# A three-helix minibinder against a Staphylococcus recombinase: a variant-by-variant notebook

## The starting design

The target was a recombinase family protein from Staphylococcus, possibly one domain of it. Every structure and every outcome below came from computation; nothing was measured at the bench.

Target sequence: MRKIGYARVPYTDQNLDVEITHLLINGCDLVFSEKVNIYSKNQIELKSCLEELKENDILVINDLKTLGLTPKQFMDFIDNEIISKNLHLEVLNLNINTQNEYGQYFIRVFQMMLETAKVLVQERTSKGLKAAREKGRKGGRPQKV

Starting binder sequence: SDEELDRIAREILREIPEQYEGDPLDDFGDDPDEFIRELMGNEDFRRRSRPEVERVLRARRRR

Predicted complex (target, then binder):
Amino acid sequence: MRKIGYARVPYTDQNLDVEITHLLINGCDLVFSEKVNIYSKNQIELKSCLEELKENDILVINDLKTLGLTPKQFMDFIDNEIISKNLHLEVLNLNINTQNEYGQYFIRVFQMMLETAKVLVQERTSKGLKAAREKGRKGGRPQKV
Amino acid sequence: SDEELDRIAREILREIPEQYEGDPLDDFGDDPDEFIRELMGNEDFRRRSRPEVERVLRARRRR
Repeated sequence: MRKIGYARVPYTDQNLDVEITHLLINGCDLVFSEKVNIYSKNQIELKSCLEELKENDILVINDLKTLGLTPKQFMDFIDNEIISKNLHLEVLNLNINTQNEYGQYFIRVFQMMLETAKVLVQERTSKGLKAAREKGRKGGRPQKV
Repeated sequence: SDEELDRIAREILREIPEQYEGDPLDDFGDDPDEFIRELMGNEDFRRRSRPEVERVLRARRRR
């Protein structure tokens, strides 16, 4: 069982060494890192990091923004890259680790809340768009009641 | 207590916008406080989330 860190910053705006040092101080055995534009799909070092991880290893990131994923992509990432491969995730700024019950329940509650919120937003957006088309440009803001 | 469970649920919900800041496709980043209030006021959301929030609370107490 190893702790393998991954750090990512934009090309020009942040010091990658600070991110790497934080991961090392928190017990990472290896650290993969890259400077990648936030609009780029090519996170080559993340792919290499994921290929290095073996069963029971812990992927360590400083925060969820490091992965560069949308909320939906994060939910898919947890299921496909962590849980299905019997890996663990540690997120340092949330102080969670899926090796313990708190981290496991936190991630599941986080995912369930995100999924439910998405459904509720989609329902409201569909109704709003439909109403707007039928009434033209009458409305705008939701009523406060 | 229901108040304690609601507090924990709000803590988790607040982390969602904070963790996705800078994501160009993040639907939750516009007004996190209003979004949280809407979710916490939804009966179906509260009913689905309560058992899981209770598990988080119990696990937190063991730490």

The binder had three helices. On helix 1, binder Ile12 and Ile16 packed against a greasy stretch of the target that included Phe106, Val109, Phe110 and Met113. Further along, binder Gln19 hydrogen-bonded to the backbone of target Leu64, and binder Tyr20 lay on target Pro71 and Phe110. Helix 2 placed binder Glu38 in a salt bridge with target Arg124. Helix 3 ran past target Tyr102, Tyr105 and Met112, with binder Glu52 beside Val109 and Met112.

Each variant below was built on the running best at that point.

## Arginine at 18, glutamic acid at 23

This variant put arginine in place of Glu18 and glutamic acid in place of Asp23. It was predicted to bind better than the start, and both mutations were carried forward. Glu18 had only grazed target Lys65, and Arg18 settled on nothing. Asp23, in the loop after helix 1, had touched target Thr70; Glu23 formed a salt bridge with target Arg8 and packed against Pro10, Ile38 and Lys65. The longer acidic side chain probably suited this basic patch, though the two mutations were not separated.

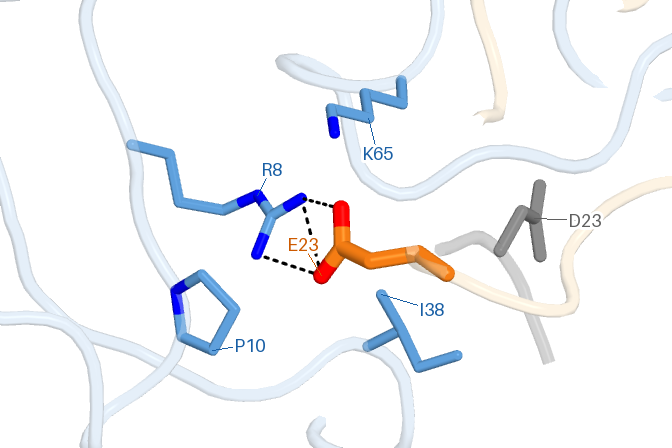
Glutamic acid in place of Asp23, with the old binder laid onto the new pose: old side chain gray, new one orange, and target Arg8, Pro10, Ile38 and Lys65 blue. The close-ups each come from a single predicted structure, whose polar contacts are dashed; some don't hold up in repeat predictions, and the text doesn't count them.

## Threonine at 12, methionine at 35, tyrosine at 52

Here threonine replaced Ile12, methionine replaced Phe35 and tyrosine replaced Glu52. Predicted affinity increased again, and all three mutations joined the running best. Thr12 kept its place against target Phe106 and Val109. Met35 stayed on Ala117 but exchanged Met113 for Leu120. At position 52, on helix 3, glutamic acid had paired with target Arg108; tyrosine gave up that salt bridge yet still packed on Arg108 and Met112. The contacts don't show which mutation helped.

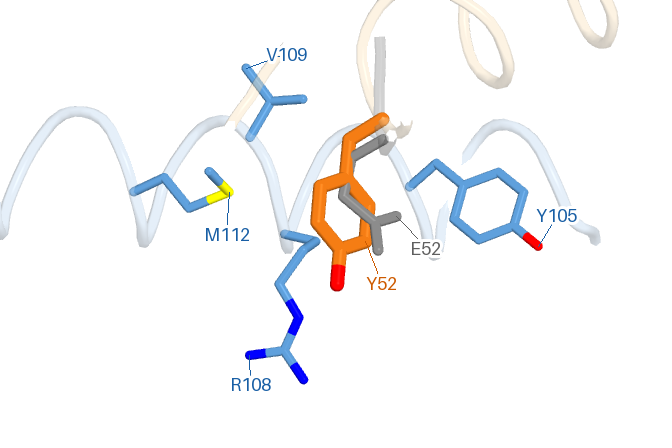
Tyrosine in place of Glu52, near target Tyr105, Arg108, Val109 and Met112.

## Glutamic acid at 19, aspartic acid at 52

Glutamic acid in place of Gln19 came with aspartic acid in place of Tyr52. The pair was predicted to bind far more weakly and was dropped. Gln19 had hydrogen-bonded to target Asn93 and the backbone of Leu64, while Tyr52 had packed on Arg108 and Met112. The model could not settle on a pose for the variant, so there were no new contacts to read. A new negative charge near target Asp63 may have hurt, but the blame could not be divided.

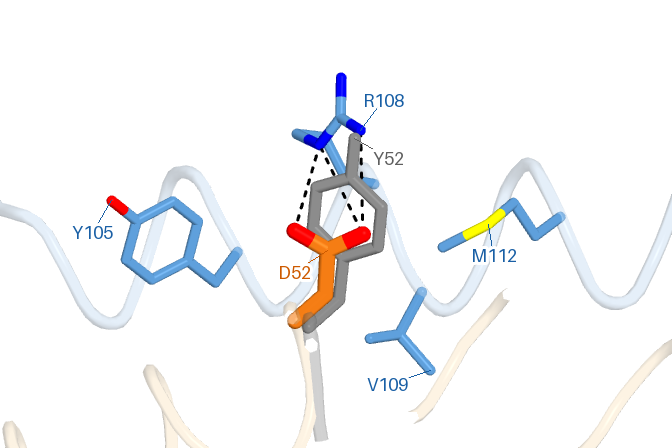
Aspartic acid in place of Tyr52, near target Tyr105, Arg108, Val109 and Met112.

## Arginine at 38, glycine at 53

Arginine replaced Glu38 and glycine replaced Val53. Predicted affinity fell sharply, and the running best stood. Glu38, on helix 2, had held a salt bridge with target Arg124, whereas Val53 had made no lasting contact. No reliable pose emerged. Arginine facing arginine would be expected to repel, which is the likelier trouble.

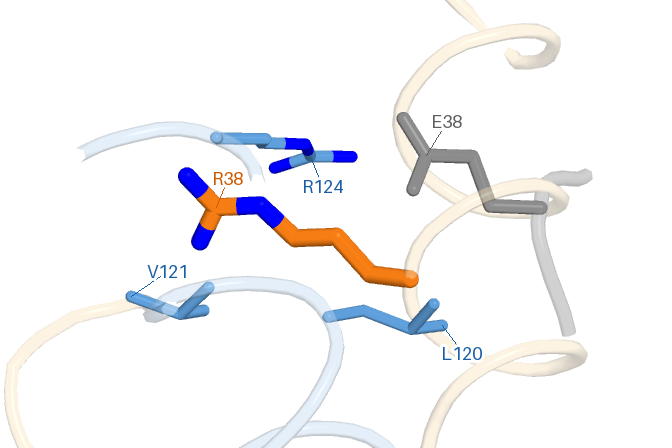
Arginine in place of Glu38, laid onto the earlier design's pose, near target Leu120, Val121 and Arg124.

## Phenylalanine at 20, tyrosine at 55, phenylalanine at 62

This variant carried phenylalanine in place of Tyr20, tyrosine in place of Arg55 and phenylalanine in place of Arg62. It was predicted to bind worse and was set aside. Phe20 actually touched more of the target than Tyr20 had, reaching Leu64, Thr70, Pro71, Phe74 and Phe110. Tyr55 hydrogen-bonded to the backbone of target Asn95, and position 62 stayed idle. But the binder shifted, and Gln19 lost its hydrogen bond to the backbone of Leu64. That lost polar contact may have outweighed the added grease.

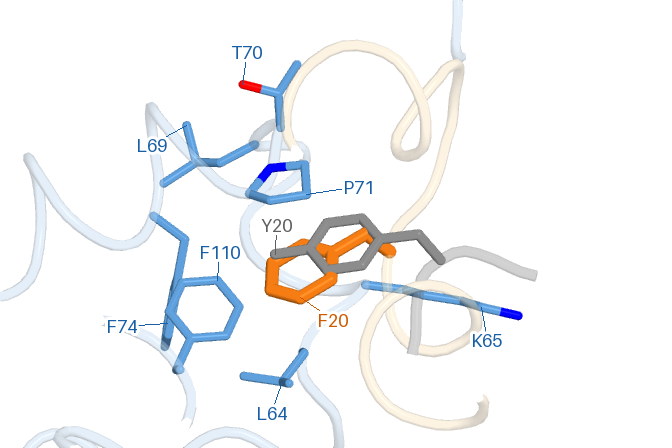
Phenylalanine in place of Tyr20, near target Leu64, Lys65, Leu69, Thr70, Pro71, Phe74 and Phe110.

## Proline at 27, glycine at 53

Proline replaced Asp27 in the loop, and glycine again replaced Val53. The variant was predicted to bind more tightly, and both mutations were kept. Pro27 held on to target Pro71 while losing Leu114, and Gly53 only brushed Tyr105. Elsewhere, the backbone of binder Ala9 hydrogen-bonded to target Tyr105, and Thr12 hydrogen-bonded to Tyr102. These polar contacts may explain the gain. The result also showed that glycine at 53 could be tolerated, adding to the suspicion about arginine at 38.

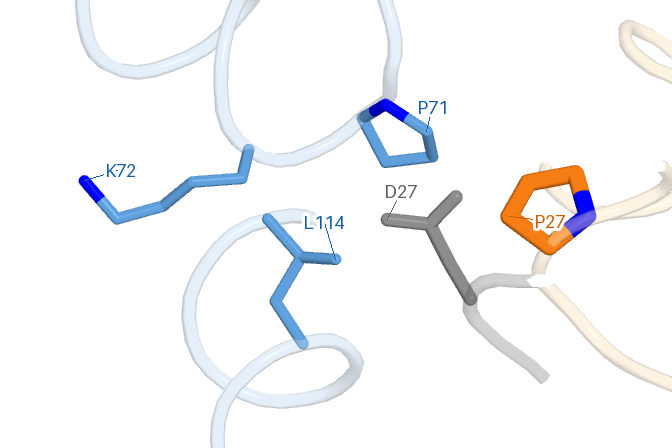
Proline in place of Asp27, near target Pro71, Lys72 and Leu114.

## Leucine at 8, glutamic acid at 19

Leucine in place of Ile8 was paired with glutamic acid in place of Gln19. This variant was predicted to bind worse, so the running best was unchanged. Leu8 reached both target Tyr102 and Tyr105, where Ile8 had touched only Tyr105. Glu19, however, lost Leu64, Leu94 and the hydrogen bond to Asn93, and the binder shifted. The loss around position 19 is the more plausible cause.

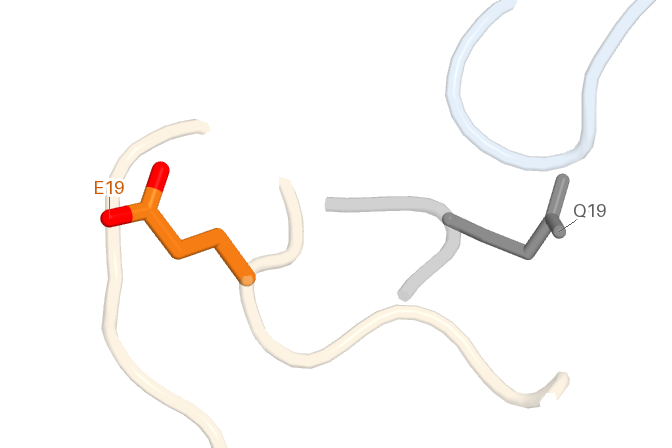
Glutamic acid in place of Gln19, with the old binder laid onto the new pose and no target residue close enough to be drawn.

## Tryptophan at 19, glutamine at 49

With tryptophan in place of Gln19 and glutamine in place of Ser49, predicted affinity decreased, and neither mutation was kept. Trp19 packed on target Leu64, Leu69, Phe74 and Phe110 and hydrogen-bonded to the backbone of Leu69, but Gln19's contacts with Asn93 and Leu94 were gone. Gln49 exchanged packing on Met112 for a hydrogen bond to Tyr105. The pose moved, perhaps because tryptophan was too bulky for glutamine's place.

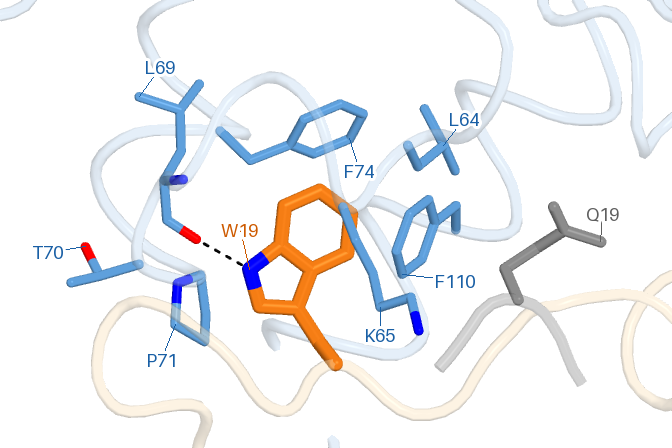
Tryptophan in place of Gln19, with the old binder laid onto the new pose, near target Leu64, Lys65, Leu69, Thr70, Pro71, Phe74 and Phe110.

## Leucine at 8, glutamic acid at 19, aspartic acid at 52

Leucine replaced Ile8, glutamic acid replaced Gln19 and aspartic acid replaced Tyr52. The trio was predicted to bind far worse and was rejected. Tyr52 had by then been packing on target Tyr105 and hydrogen-bonding to Arg108. The variant gave no dependable pose. Leucine at 8 with glutamic acid at 19 had already fared worse, and adding aspartic acid deepened the loss, so in this company it did not help.

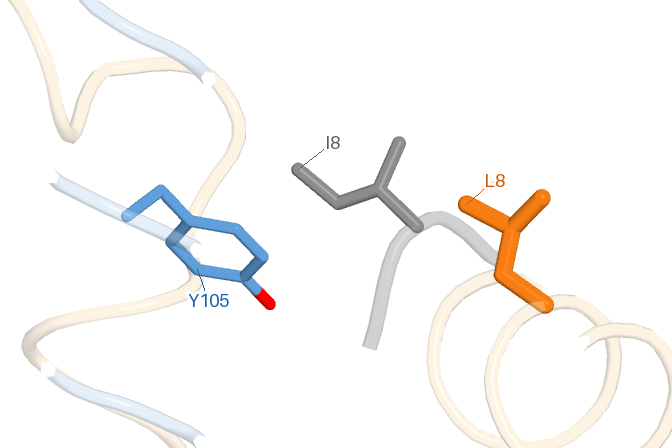
Leucine in place of Ile8, laid onto the earlier design's pose, near target Tyr105.

## Valine at 8, glutamic acid at 16, proline at 55

Valine stood in for Ile8, glutamic acid for Ile16 and proline for Arg55. Predicted affinity dropped steeply, and the running best remained. Ile16 had been surrounded by target Phe106, Val109, Phe110 and Met113, and Arg55 had hydrogen-bonded to Gln104. The model found no trustworthy placement. A charge among those greasy side chains was probably costly, though proline in helix 3 could also have done harm.

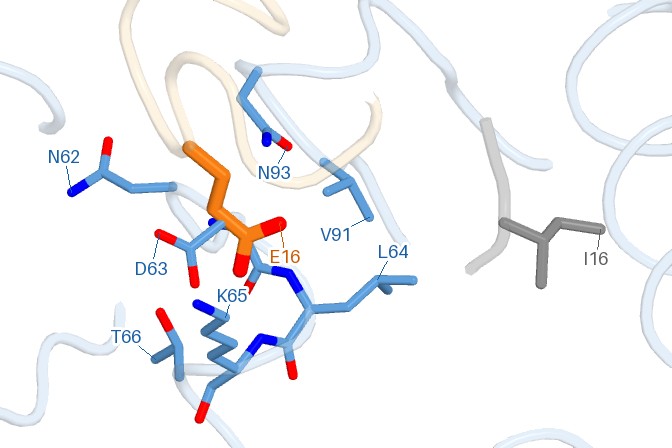
Glutamic acid in place of Ile16, laid onto the earlier design's pose, near target Asn62, Asp63, Leu64, Lys65, Thr66, Val91 and Asn93.

## Leucine at 17, phenylalanine at 39

Leucine replaced Pro17 and phenylalanine replaced Leu39. Predicted affinity was essentially unchanged, and the mutations were not adopted. Leu17 kept Pro17's contact with target Met113. Phe39 also stayed on Met113, trading Thr116 for Leu120. One greasy side chain probably did much the same work as another here, even though Glu23 lost its salt bridge with target Lys65.

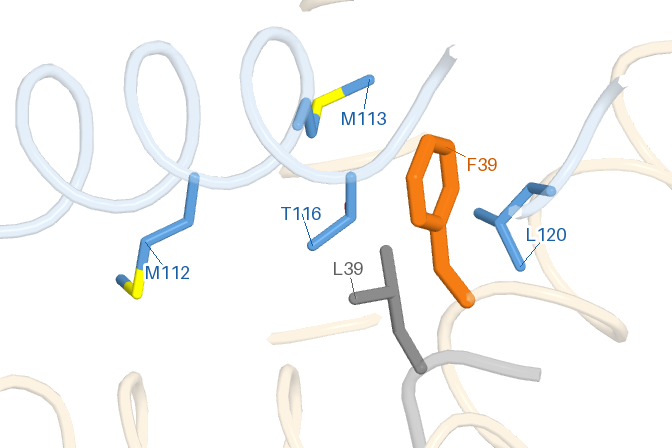
Phenylalanine in place of Leu39, near target Met112, Met113, Thr116 and Leu120.

## Phenylalanine at 34, lysine at 48

Phenylalanine in place of Glu34 and lysine in place of Arg48 left predicted binding about level, and the running best was retained. Glu34 had formed a salt bridge with target Arg124; Phe34 packed on Leu120 instead. Lys48 stayed on Met112 but lost Arg48's salt bridge with Glu115. Together, these losses carried little net cost, perhaps because the new greasy contact made up for them.

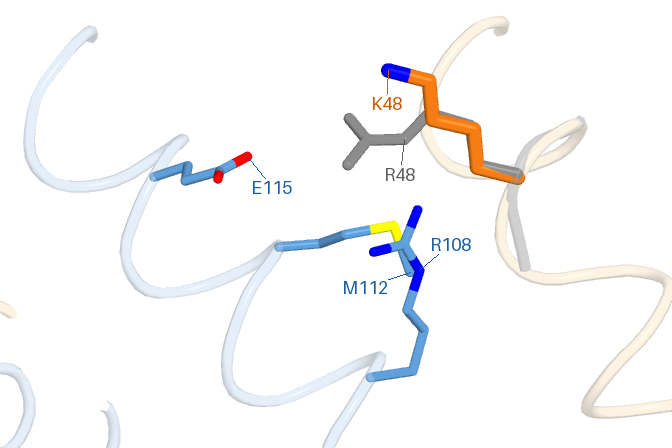
Lysine in place of Arg48, near target Arg108, Met112 and Glu115.

## Glutamic acid at 19, isoleucine at 24, threonine at 31

Glutamic acid replaced Gln19, isoleucine replaced Pro24 and threonine replaced Asp31. The variant was predicted to bind about as well as the running best, which stayed in place. This time Glu19 kept Leu64, Leu94 and Asn93, despite sitting near the like charge of target Asp63. Ile24 gained packing on Pro71 and Met113, which may have offset that repulsion. Position 31 touched nothing before or after.

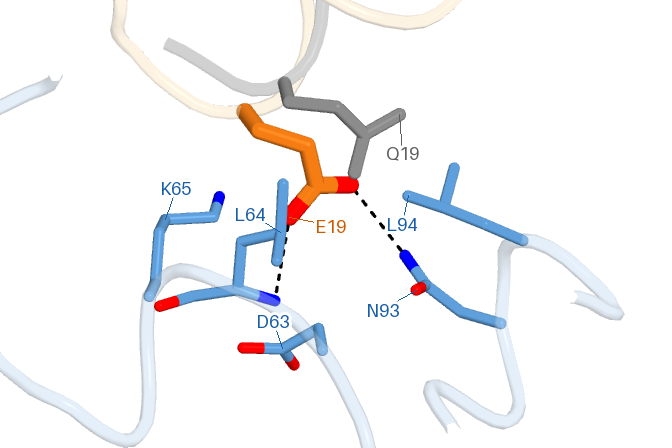
Glutamic acid in place of Gln19, near target Asp63, Leu64, Lys65, Asn93 and Leu94.

## Glutamic acid at 19, glutamic acid at 28, valine at 34

Glutamic acid replaced both Gln19 and Phe28, and valine replaced Glu34. This was predicted to bind far more weakly and went no further. Phe28 had packed on target Pro71 and Met113, and Glu34 had paired with Arg124. No firm pose came back. Placing a charge where Phe28 had met greasy residues is a likely contributor, but not an isolated one.

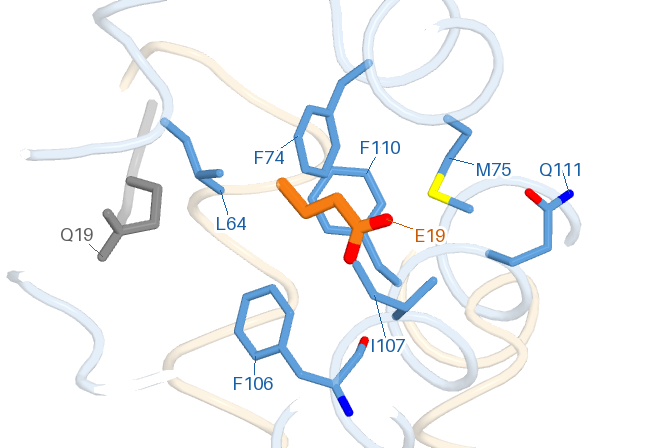
Glutamic acid in place of Gln19, laid onto the earlier design's pose, near target Leu64, Phe74, Met75, Phe106, Ile107, Phe110 and Gln111.

## Methionine at 8, glutamic acid at 19, glutamic acid at 52

Methionine replaced Ile8, while glutamic acid replaced Gln19 and Tyr52. Predicted affinity collapsed, and all three were discarded. The variant could not be placed with any certainty, so its contacts explain nothing. Glutamic acid at 52 had served in the starting design, which suggests that the combination mattered more than that residue alone.

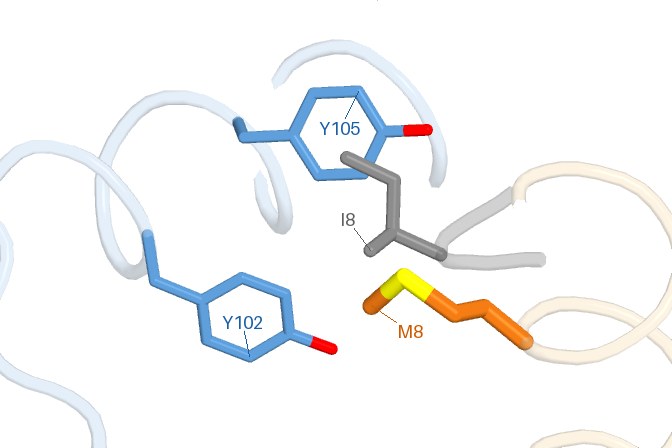
Methionine in place of Ile8, laid onto the earlier design's pose, near target Tyr102 and Tyr105.

## Leucine at 8, phenylalanine at 20, aspartic acid at 52

Leucine took the place of Ile8, phenylalanine of Tyr20 and aspartic acid of Tyr52. The variant was predicted to bind far worse and was not kept. Leu8 stayed on target Tyr105, and Phe20 still packed on Leu64, Pro71 and Phe110. Asp52 found no lasting partner, whereas Tyr52 had hydrogen-bonded to Arg108; Thr12 also lost its hydrogen bond to Tyr102. Missing polar contacts may account for part of the drop.

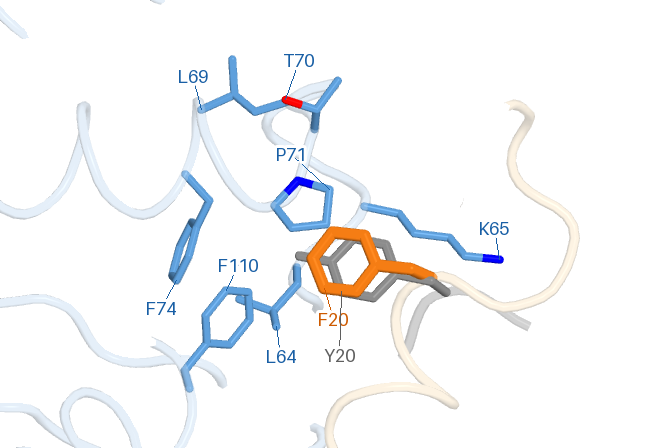
Phenylalanine in place of Tyr20, near target Leu64, Lys65, Leu69, Thr70, Pro71, Phe74 and Phe110.

## Leucine at 8, valine at 49, aspartic acid at 52

Leucine again replaced Ile8 and aspartic acid again replaced Tyr52, now with valine in place of Ser49. The variant was predicted to bind better, and all three mutations were carried forward. Leu8 packed on target Tyr102 and Tyr105. Val49 touched Val109 as well as Met112, and Asp52 now rested against Tyr105 and Arg108. The greasier residue at 49 probably helped, but this variant also retained Tyr20, so the contrast with the previous one has two possible sources.

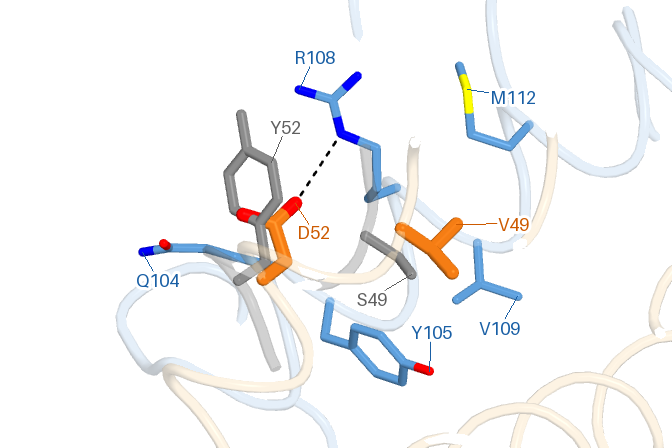
Aspartic acid in place of Tyr52 and valine in place of Ser49, near target Gln104, Tyr105, Arg108, Val109 and Met112.

## The final design

That last variant was the best of the series, and its predicted affinity was far higher than the start's.

Final binder sequence: SDEELDRLARETLREIPRQYEGEPLDPFGDDPDEMIRELMGNEDFRRRVRPDGERVLRARRRR

Its modelled interface was well defined. Thr12 hydrogen-bonded to target Tyr102, Gln19 to Asn93 and the backbone of Leu64, and Glu38 kept its salt bridge with Arg124.

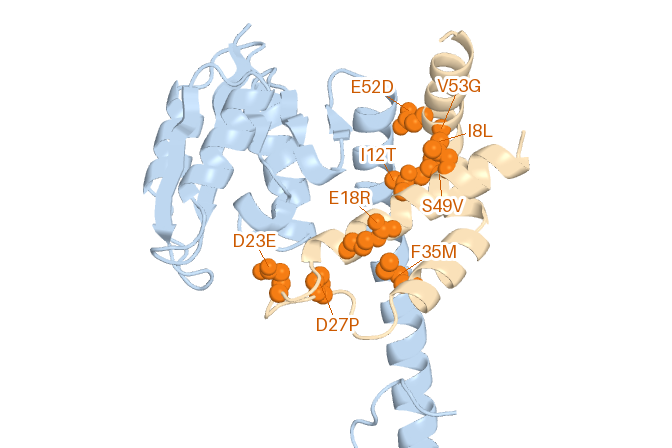
The whole final complex, with the target pale blue, the binder pale orange, and the side chains that differ from the start shown as orange spheres.

## What this target wants from a binder

The predictions favored a greasy face on helix 1 with a few well-placed polar groups. Position 16 called for a hydrophobic side chain against Phe106, Phe110 and Met113; the one variant with a charge there failed badly, though it had other mutations. Position 8 suited isoleucine or leucine beside Tyr105, while valine and methionine were never tested apart from harsher company. Threonine worked at 12, where it could reach Tyr102.

Glutamine looked safest at 19. Glutamic acid there ranged from neutral to badly damaging depending on its partners, and tryptophan came in a variant that lost ground. Tyrosine was the better-supported choice at 20, since both variants with phenylalanine fared worse, though neither tested it alone.

On helix 2, the predictions favored an acid at 38 facing Arg124, and advised against arginine. Position 39 accepted either leucine or phenylalanine. On helix 3, valine at 49 appeared in the best design, packing on Val109 and Met112. Position 52, near Arg108, depended on context: glutamic acid, tyrosine and aspartic acid each appeared in a running best, yet both acids also appeared in failures.

Above all, the predictions advised against putting charge into the greasy contacts at 16 and 28, and against judging a mutation by its contact list alone: Phe20 and Trp19 both gained packing in variants that were predicted to bind worse.